# A minibinder against a viral histone-like protein

The target, a viral histone-like protein from Bacteroidales: MSLMYHLVQRPDKSEGAAEDAKLYYGQVRVRQQITFDQLCETIADRSTASKGDVQVVLDGLIHVLNQQLQNGNSVQMGDFGSFRMSCGSRGVINKEDFDTSLFKKGKIIFTPGAKLKNMAAQPKFERIEVVKEADDGTV

The starting binder, 68 residues long: SRKELKELLKEALKWFRKFVDENMDLFQEYVAKKYKGGKGYSPEIVEKAIDELFKGFEKFIEIEFEDQ

Predicted starting complex, target first:
Amino acid sequence: MSLMYHLVQRPDKSEGAAEDAKLYYGQVRVRQQITFDQLCETIADRSTASKGDVQVVLDGLIHVLNQQLQNGNSVQMGDFGSFRMSCGSRGVINKEDFDTSLFKKGKIIFTPGAKLKNMAAQPKFERIEVVKEADDGTV
Amino acid sequence: SRKELKELLKEALKWFRKFVDENMDLFQEYVAKKYKGGKGYSPEIVEKAIDELFKGFEKFIEIEFEDQ
Repeated sequence: MSLMYHLVQRPDKSEGAAEDAKLYYGQVRVRQQITFDQLCETIADRSTASKGDVQVVLDGLIHVLNQQLQNGNSVQMGDFGSFRMSCGSRGVINKEDFDTSLFKKGKIIFTPGAKLKNMAAQPKFERIEVVKEADDGTV
Repeated sequence: SRKELKELLKEALKWFRKFVDENMDLFQEYVAKKYKGGKGYSPEIVEKAIDELFKGFEKFIEIEFEDQ
């Protein structure tokens, strides 16, 4: 189990560096996207649940999570982490001028728990070469 | 470690199952409304599907972290 990365070159802007000096940096790449349909199919293949039943339950879970977050509740998942809704607004000078149209686009914030953070702190790495393309940059 | 990841995923499943159980009424209302054309989703069938899903996740975790 490893993170894929490739090297990129960027100018060395540190003090004392030569004018044309460059440094290599690692850039992590996504190995592949697992689609929702693929996830449901994998779970169904390894259980007595049908693919359709897996989809219904996962869709219901996502919906209920969203309803709780939209109601302003945090959702606590212990050592896994927590979810909350966050939404900022633009400011007004006078209270009477405040309106909910001043709220910015809302965000769902996931905060990893301690165990998940610790796992993410020491990944293993695998180097790849990225083919330079004119299209969407699929690896 | 791989053993720590397994234990984390099992703990996450317990919390997600608890979350579903605590919100069963909302879950049932949504599923009935969205999947109304499929008359096979009675409250009993939905509860059974939830149970089978979480059992499936447990088996998936055990298989993926089995050392055979």

The site combines a helical surface of the target, running from T42 to Q68, with a hydrophobic patch around M77, F80, L116 and M119. The binder presents two helices joined by a loop. Helix 1 runs from that patch across the target's L61 and V64 to D59, the loop reaches the target's D53 and V56, and helix 2 extends toward its I43 and R46.

All structures and outcomes here come from computational prediction, and none is measured in an assay. Each variant is built on the reference, the best design so far, and its substitutions are carried forward only if it improves on that design.

## The later turns of helix 1

Q: Up, down or flat: predicted binding after Y30K+I50L?

A: Down. In the reference, the binder's Y30 hydrogen-bonds to the target's D59 and lies against G60 and H63, while I50, on helix 2, touches the target's V57. The variant has no reliable modelled pose, so its contacts are unknown. Losing the flat aromatic ring could matter, but so could the change in branching at position 50.

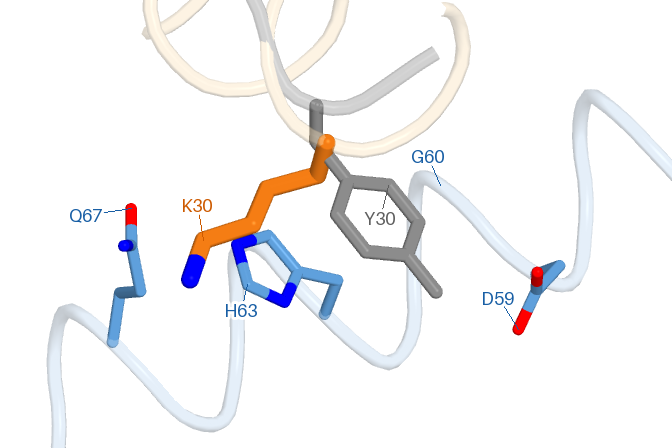
Y30K overlaid on the reference pose near the target's D59, G60, H63 and Q67, with the old side chain gray, the new one orange and target residues blue. These views use one predicted model apiece and draw its polar contacts as dashes; some don't hold up in repeat predictions, and the text doesn't count them.

Q: Where does the Y30F variant land relative to the reference?

A: On par, in the prediction. Phenylalanine still covers the target's D59, G60 and H63, but has no hydroxyl to bond with D59. That hydrogen bond appears dispensable when the ring stays.

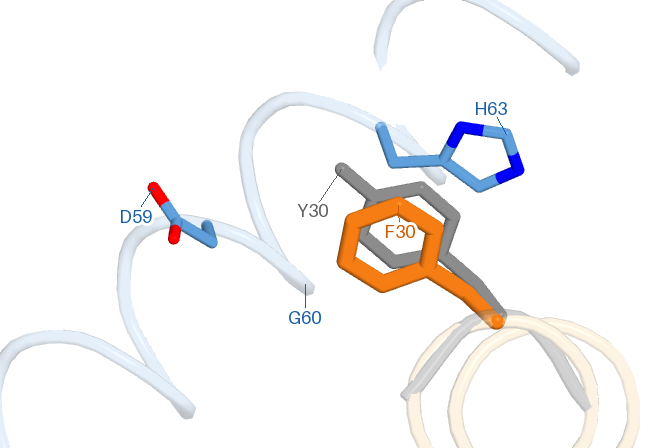
Y30F beside the target's D59, G60 and H63.

Q: What does F27S do to the computed strength of the complex?

A: It weakens it. The binder's F27 sits among the target's V57, G60, L61 and V64, where glycine's lack of a side chain leaves room for a ring. With serine, the binder cannot be placed with confidence. A small polar group probably leaves this hydrophobic surface unfilled.

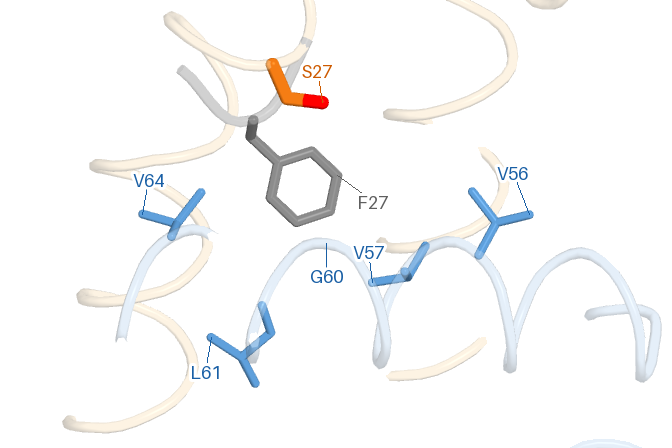
F27S overlaid on the reference pose, with the target's V56, V57, G60, L61 and V64.

## Helix 2, with positions on helix 1 and the loop

Q: What would you expect F60Y to do to the strength of binding, if anything?

A: Probably nothing, going by the model. The binder's F60, late in helix 2, rests on the target's T42 and R46. Tyrosine keeps only the R46 contact, and its hydroxyl finds no partner on the target.

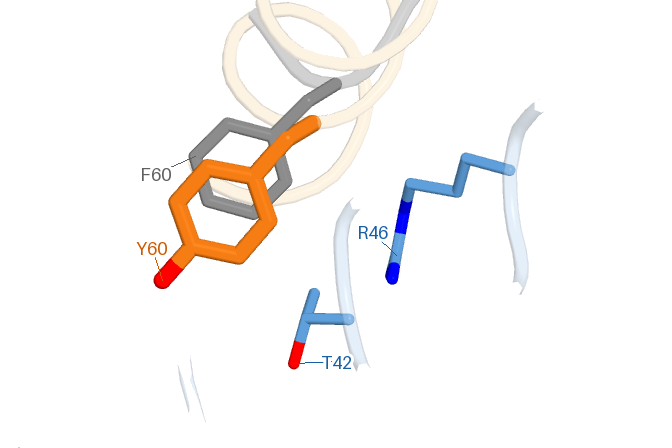
F60Y next to the target's T42 and R46.

Q: With F57M, is predicted binding tightened or loosened?

A: Tightened, by the look of it. The binder's F57 presses against the target's I43, whereas methionine only grazes it, so the contacts do not account for the gain. A flexible chain may be easier to accommodate than a rigid ring. This variant becomes the reference.

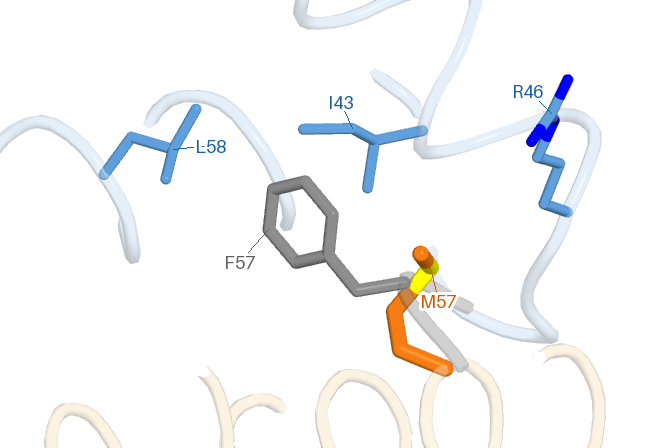
F57M with the target's I43, R46 and L58.

Q: Is predicted binding up, down or flat after L53V?

A: Up, by a large margin. Leucine and valine at this helix 2 position both touch the target's V54 and V57, so there is no new partner to explain it. Valine is shorter and still hydrophobic, which may let the helix settle more comfortably against the target. L53V joins F57M in the reference.

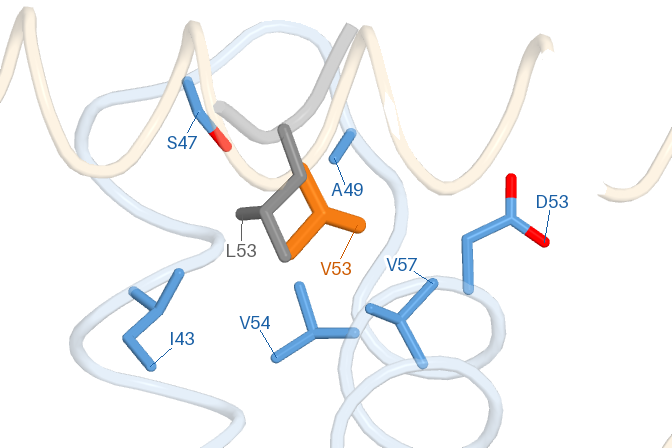
L53V among the target's I43, S47, A49, D53, V54 and V57.

Q: Where does W15N+M57I land relative to the reference?

A: Above it, as modelled. On helix 1, W15 lies over the target's M77 and G78. Asparagine stays against M77 and hydrogen-bonds to its backbone, a natural partner for an amide along a strand. On helix 2, isoleucine, like the methionine it replaces, meets the target's I43. Either substitution could supply the gain, and both enter the reference.

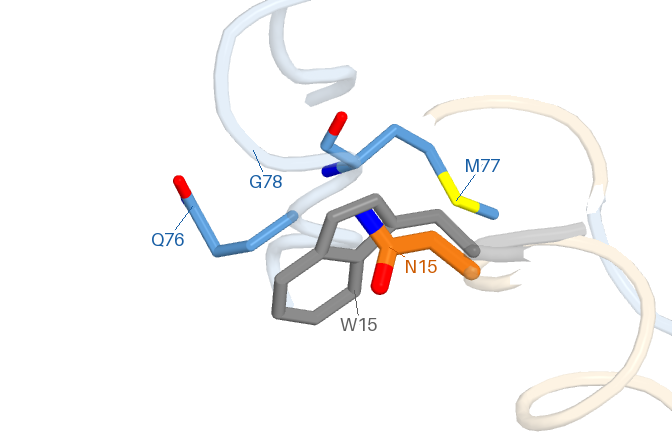
W15N alongside the target's Q76, M77 and G78.

Q: What does I63D do to the predicted strength of the complex?

A: Nothing notable. The binder's I63, near the end of helix 2, only brushes the target's R46, and aspartate forms a salt bridge with it. The binder's E64 already pairs with that arginine, which may leave little for another acid to add.

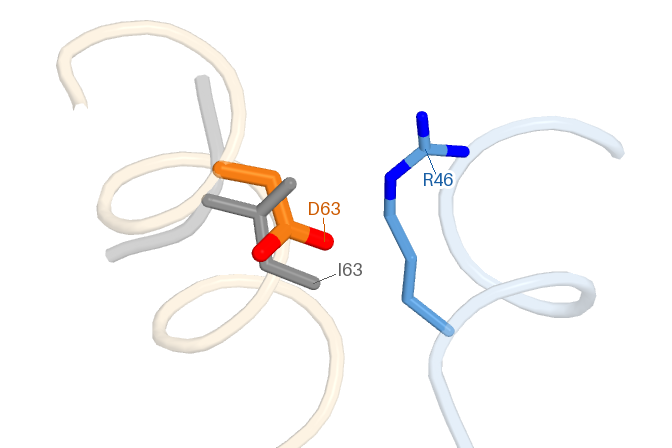
I63D and the target's R46.

Q: What effect, if any, would you expect Y35K+F60I to have on binding?

A: The prediction shows next to none. In the binder's loop, Y35 touches the target's V56 and hydrogen-bonds to D59. Lysine loses that bond and scarcely reaches V56, and the binder's Y30 and K34 also lose their polar links to D59. Meanwhile, isoleucine at position 60 adds the target's I43 to T42 and R46. These changes may offset each other, or each may matter little.

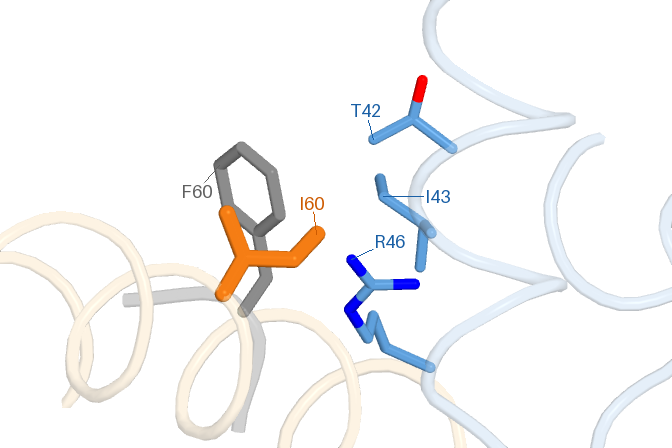
F60I with the target's T42, I43 and R46.

## Helix 1 and the connecting loop

Q: Does A12L tighten or loosen binding in the model?

A: It loosens it. The binder's A12, early in helix 1, sits against the target's F80, and leucine reaches M77 as well. But the binder's F16 loses contact with F80, and N15 loses its backbone hydrogen bond to M77. The larger side chain seems to gain its contact by displacing its neighbours.

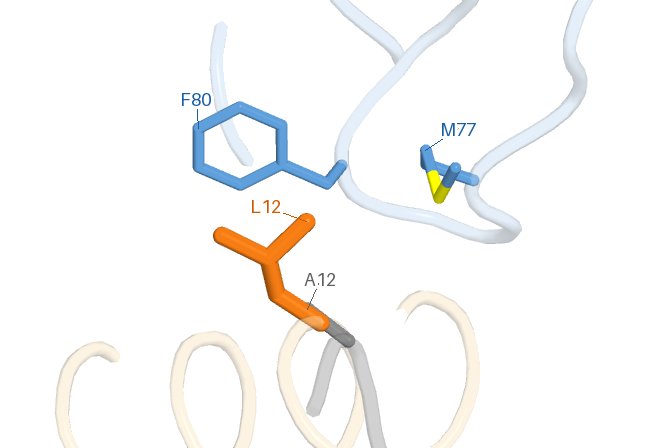
A12L against the target's M77 and F80.

Q: Up, down or flat: computed binding after V20I?

A: Flat. The binder's V20, midway along helix 1, is almost out of reach of the target's L61, and isoleucine closes the gap. The binder's F16, F19 and F27 already surround L61, so perhaps little is left to bury.

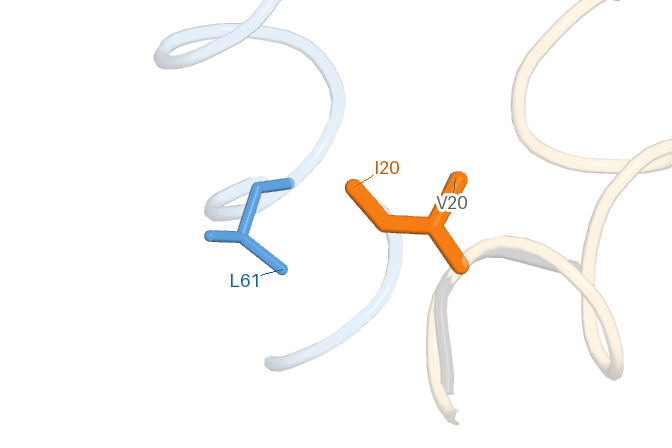
V20I beside the target's L61.

Q: Where does Y41T+A49V fall relative to the reference?

A: Below it, in the prediction. The binder's loop residue Y41 hydrogen-bonds to the target's D53 and touches V56, while threonine keeps no lasting contact. At position 49 on helix 2, valine touches D53 as alanine does. The binder's Y35 switches its hydrogen bond from the target's D59 to D53, and Y30 and K34 lose their polar links to D59. This suggests a rearranged loop, though neither substitution can be singled out.

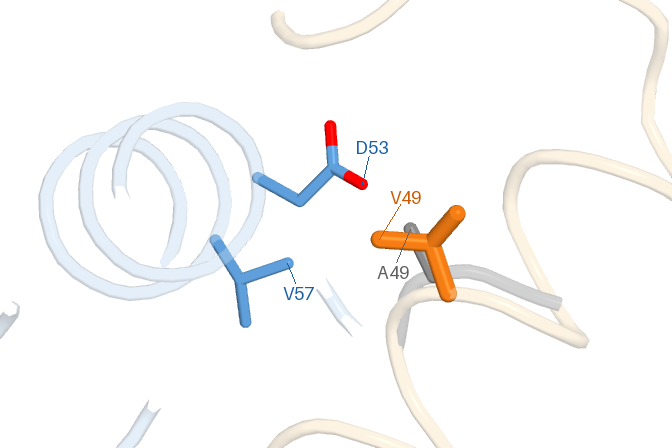
A49V near the target's D53 and V57.

## Along the rim of the site

Q: What does K59R+I63D do to the modelled strength of the complex?

A: Nothing notable. Both helix 2 residues start with only glancing contact to the target's R46. The new arginine lies against R46 and hydrogen-bonds to its backbone, and the aspartate again forms a salt bridge. Polar groups here probably interact about as well with water as with each other.

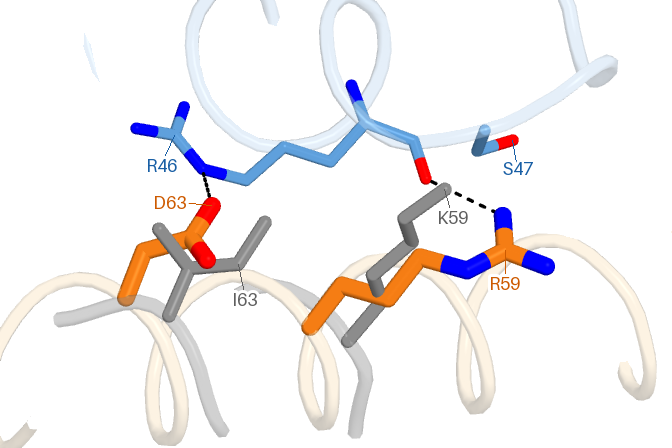
K59R+I63D with the target's R46 and S47.

Q: What would you expect from L26E+F60L, if anything?

A: Little change in predicted binding. On helix 1, L26 skims the target's H63 and V64. Glutamate makes fuller contact and hydrogen-bonds to the target's H63 and Q67. Leucine at position 60 keeps the target's T42 and R46 and adds I43. Extra contacts again bring no clear gain.

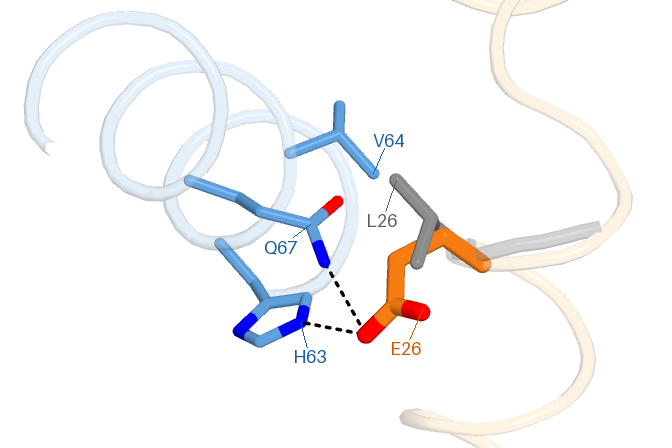
L26E beside the target's H63, V64 and Q67.

Q: With L8E, is computed binding tightened or loosened?

A: Loosened, by the look of it. The binder's L8, near the start of helix 1, nestles against the target's F80, K115 and L116. Glutamate keeps only K115, without forming a salt bridge. A carboxylate is probably a poor substitute for leucine on this largely hydrophobic patch, even with a lysine nearby.

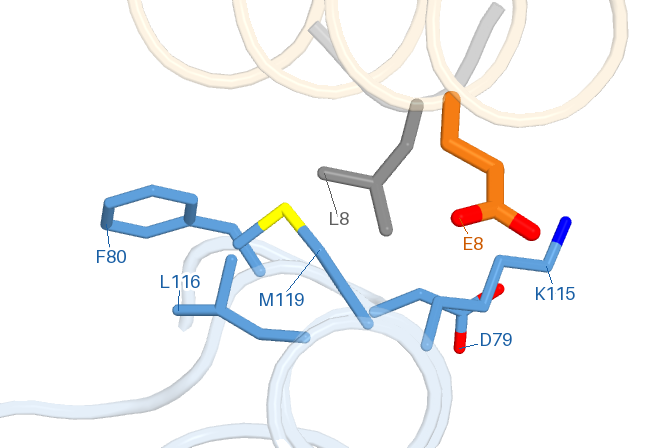
L8E with the target's D79, F80, K115, L116 and M119.

Q: After N15E+E52Y, is predicted binding up, down or flat?

A: Flat. Glutamate at position 15 still touches the target's M77 but loses the backbone hydrogen bond. On helix 2, tyrosine touches the target's A49, just as E52 does. Unless the substitutions compensate for each other, the asparagine's bond is not essential.

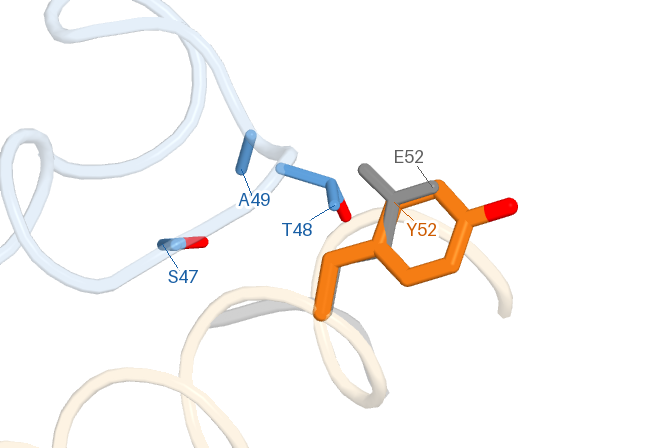
E52Y near the target's S47, T48 and A49.

Q: Where does F60L alone land relative to the reference?

A: On par, as computed. Leucine covers the target's T42 and R46 much as phenylalanine does, so this position does not seem to need an aromatic ring.

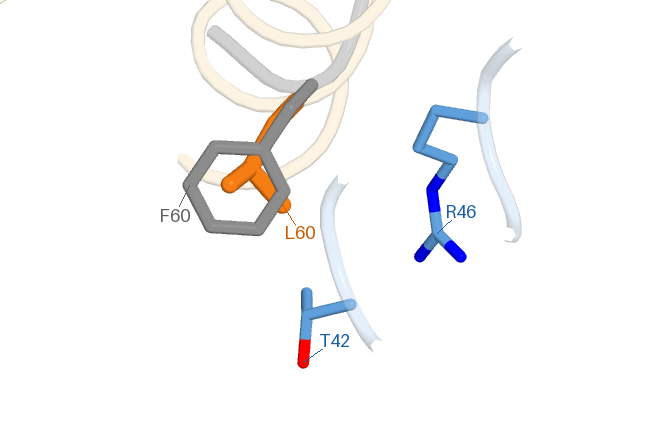
F60L against the target's T42 and R46.

Q: What does I45V do to the predicted strength of the complex?

A: Nothing notable. Neither residue at this early helix 2 position stays in touch with the target, so removing a methyl group would be expected to matter little.

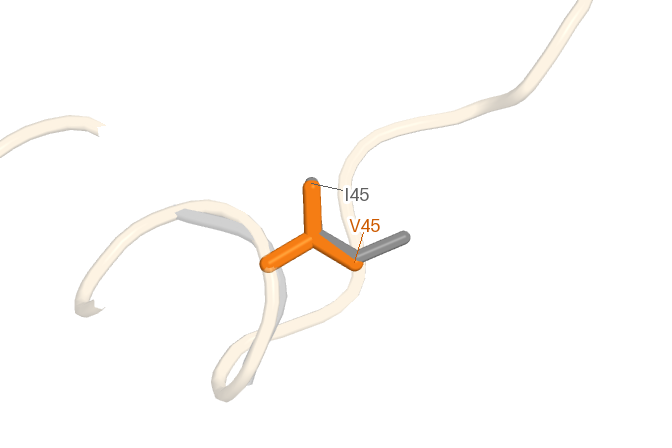
I45V, with no target residue close enough to be drawn.

Q: How would you expect A49E to affect binding, if at all?

A: Hardly at all, according to the model. The binder's A49 touches the target's D53, and glutamate keeps that contact while bringing like charges together. The binder's E52 also slips off the target's A49. Exposure to water may soften the repulsion.

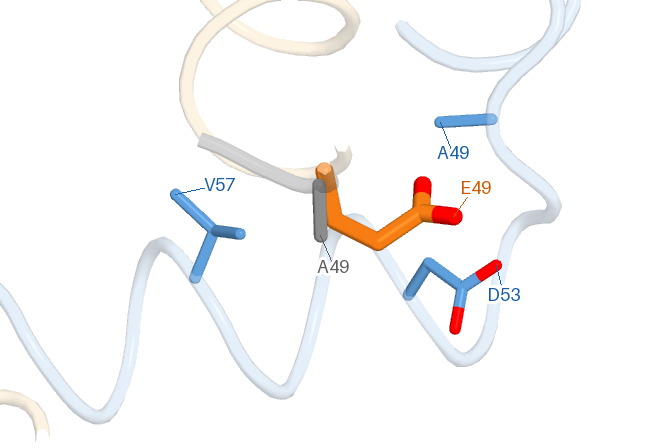
A49E with the target's A49, D53 and V57.

## The whole interface

The best design carries W15N, L53V and F57I, the last reached by way of methionine. It is predicted to bind far better than the starting design, with a confidently modelled interface.

Its sequence: SRKELKELLKEALKNFRKFVDENMDLFQEYVAKKYKGGKGYSPEIVEKAIDEVFKGIEKFIEIEFEDQ

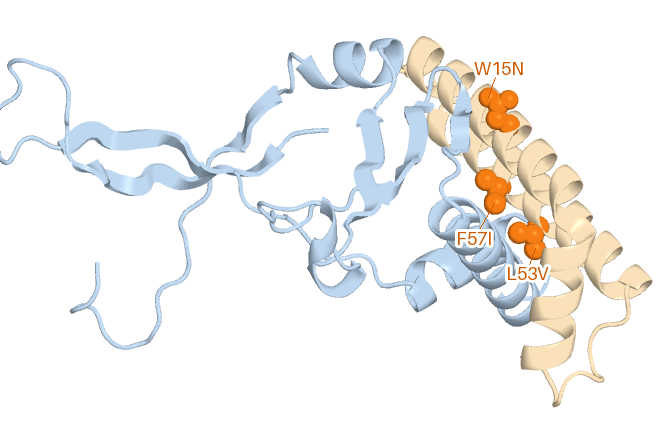
The final complex, with the target pale blue, the binder pale orange and the side chains that differ from the start as orange spheres.

On helix 1, the predictions favor a hydrophobic face: leucine at binder position 8 against the target's F80 and L116, a small residue at 12, and phenylalanine at 27 over the target's G60. Either tyrosine or phenylalanine serves at 30, and position 15 accepts a polar side chain. The binder's F16 and F19 also make broad hydrophobic contact, though no variant tests them.

On helix 2, they favor modest aliphatic side chains. Valine at 53, facing the target's V54 and V57, gives the largest predicted gain, and methionine or isoleucine suits 57, facing I43. Position 60 accepts aromatic and aliphatic residues alike, and added polar bonds at the rim bring no clear benefit.

The predictions argue against an acid at binder position 8, bulk at 12 and a small polar residue at 27. They also disfavor the pairs Y30K+I50L and Y41T+A49V, so the cautious choice keeps a ring at 30, isoleucine at 50 and the loop's tyrosine at 41.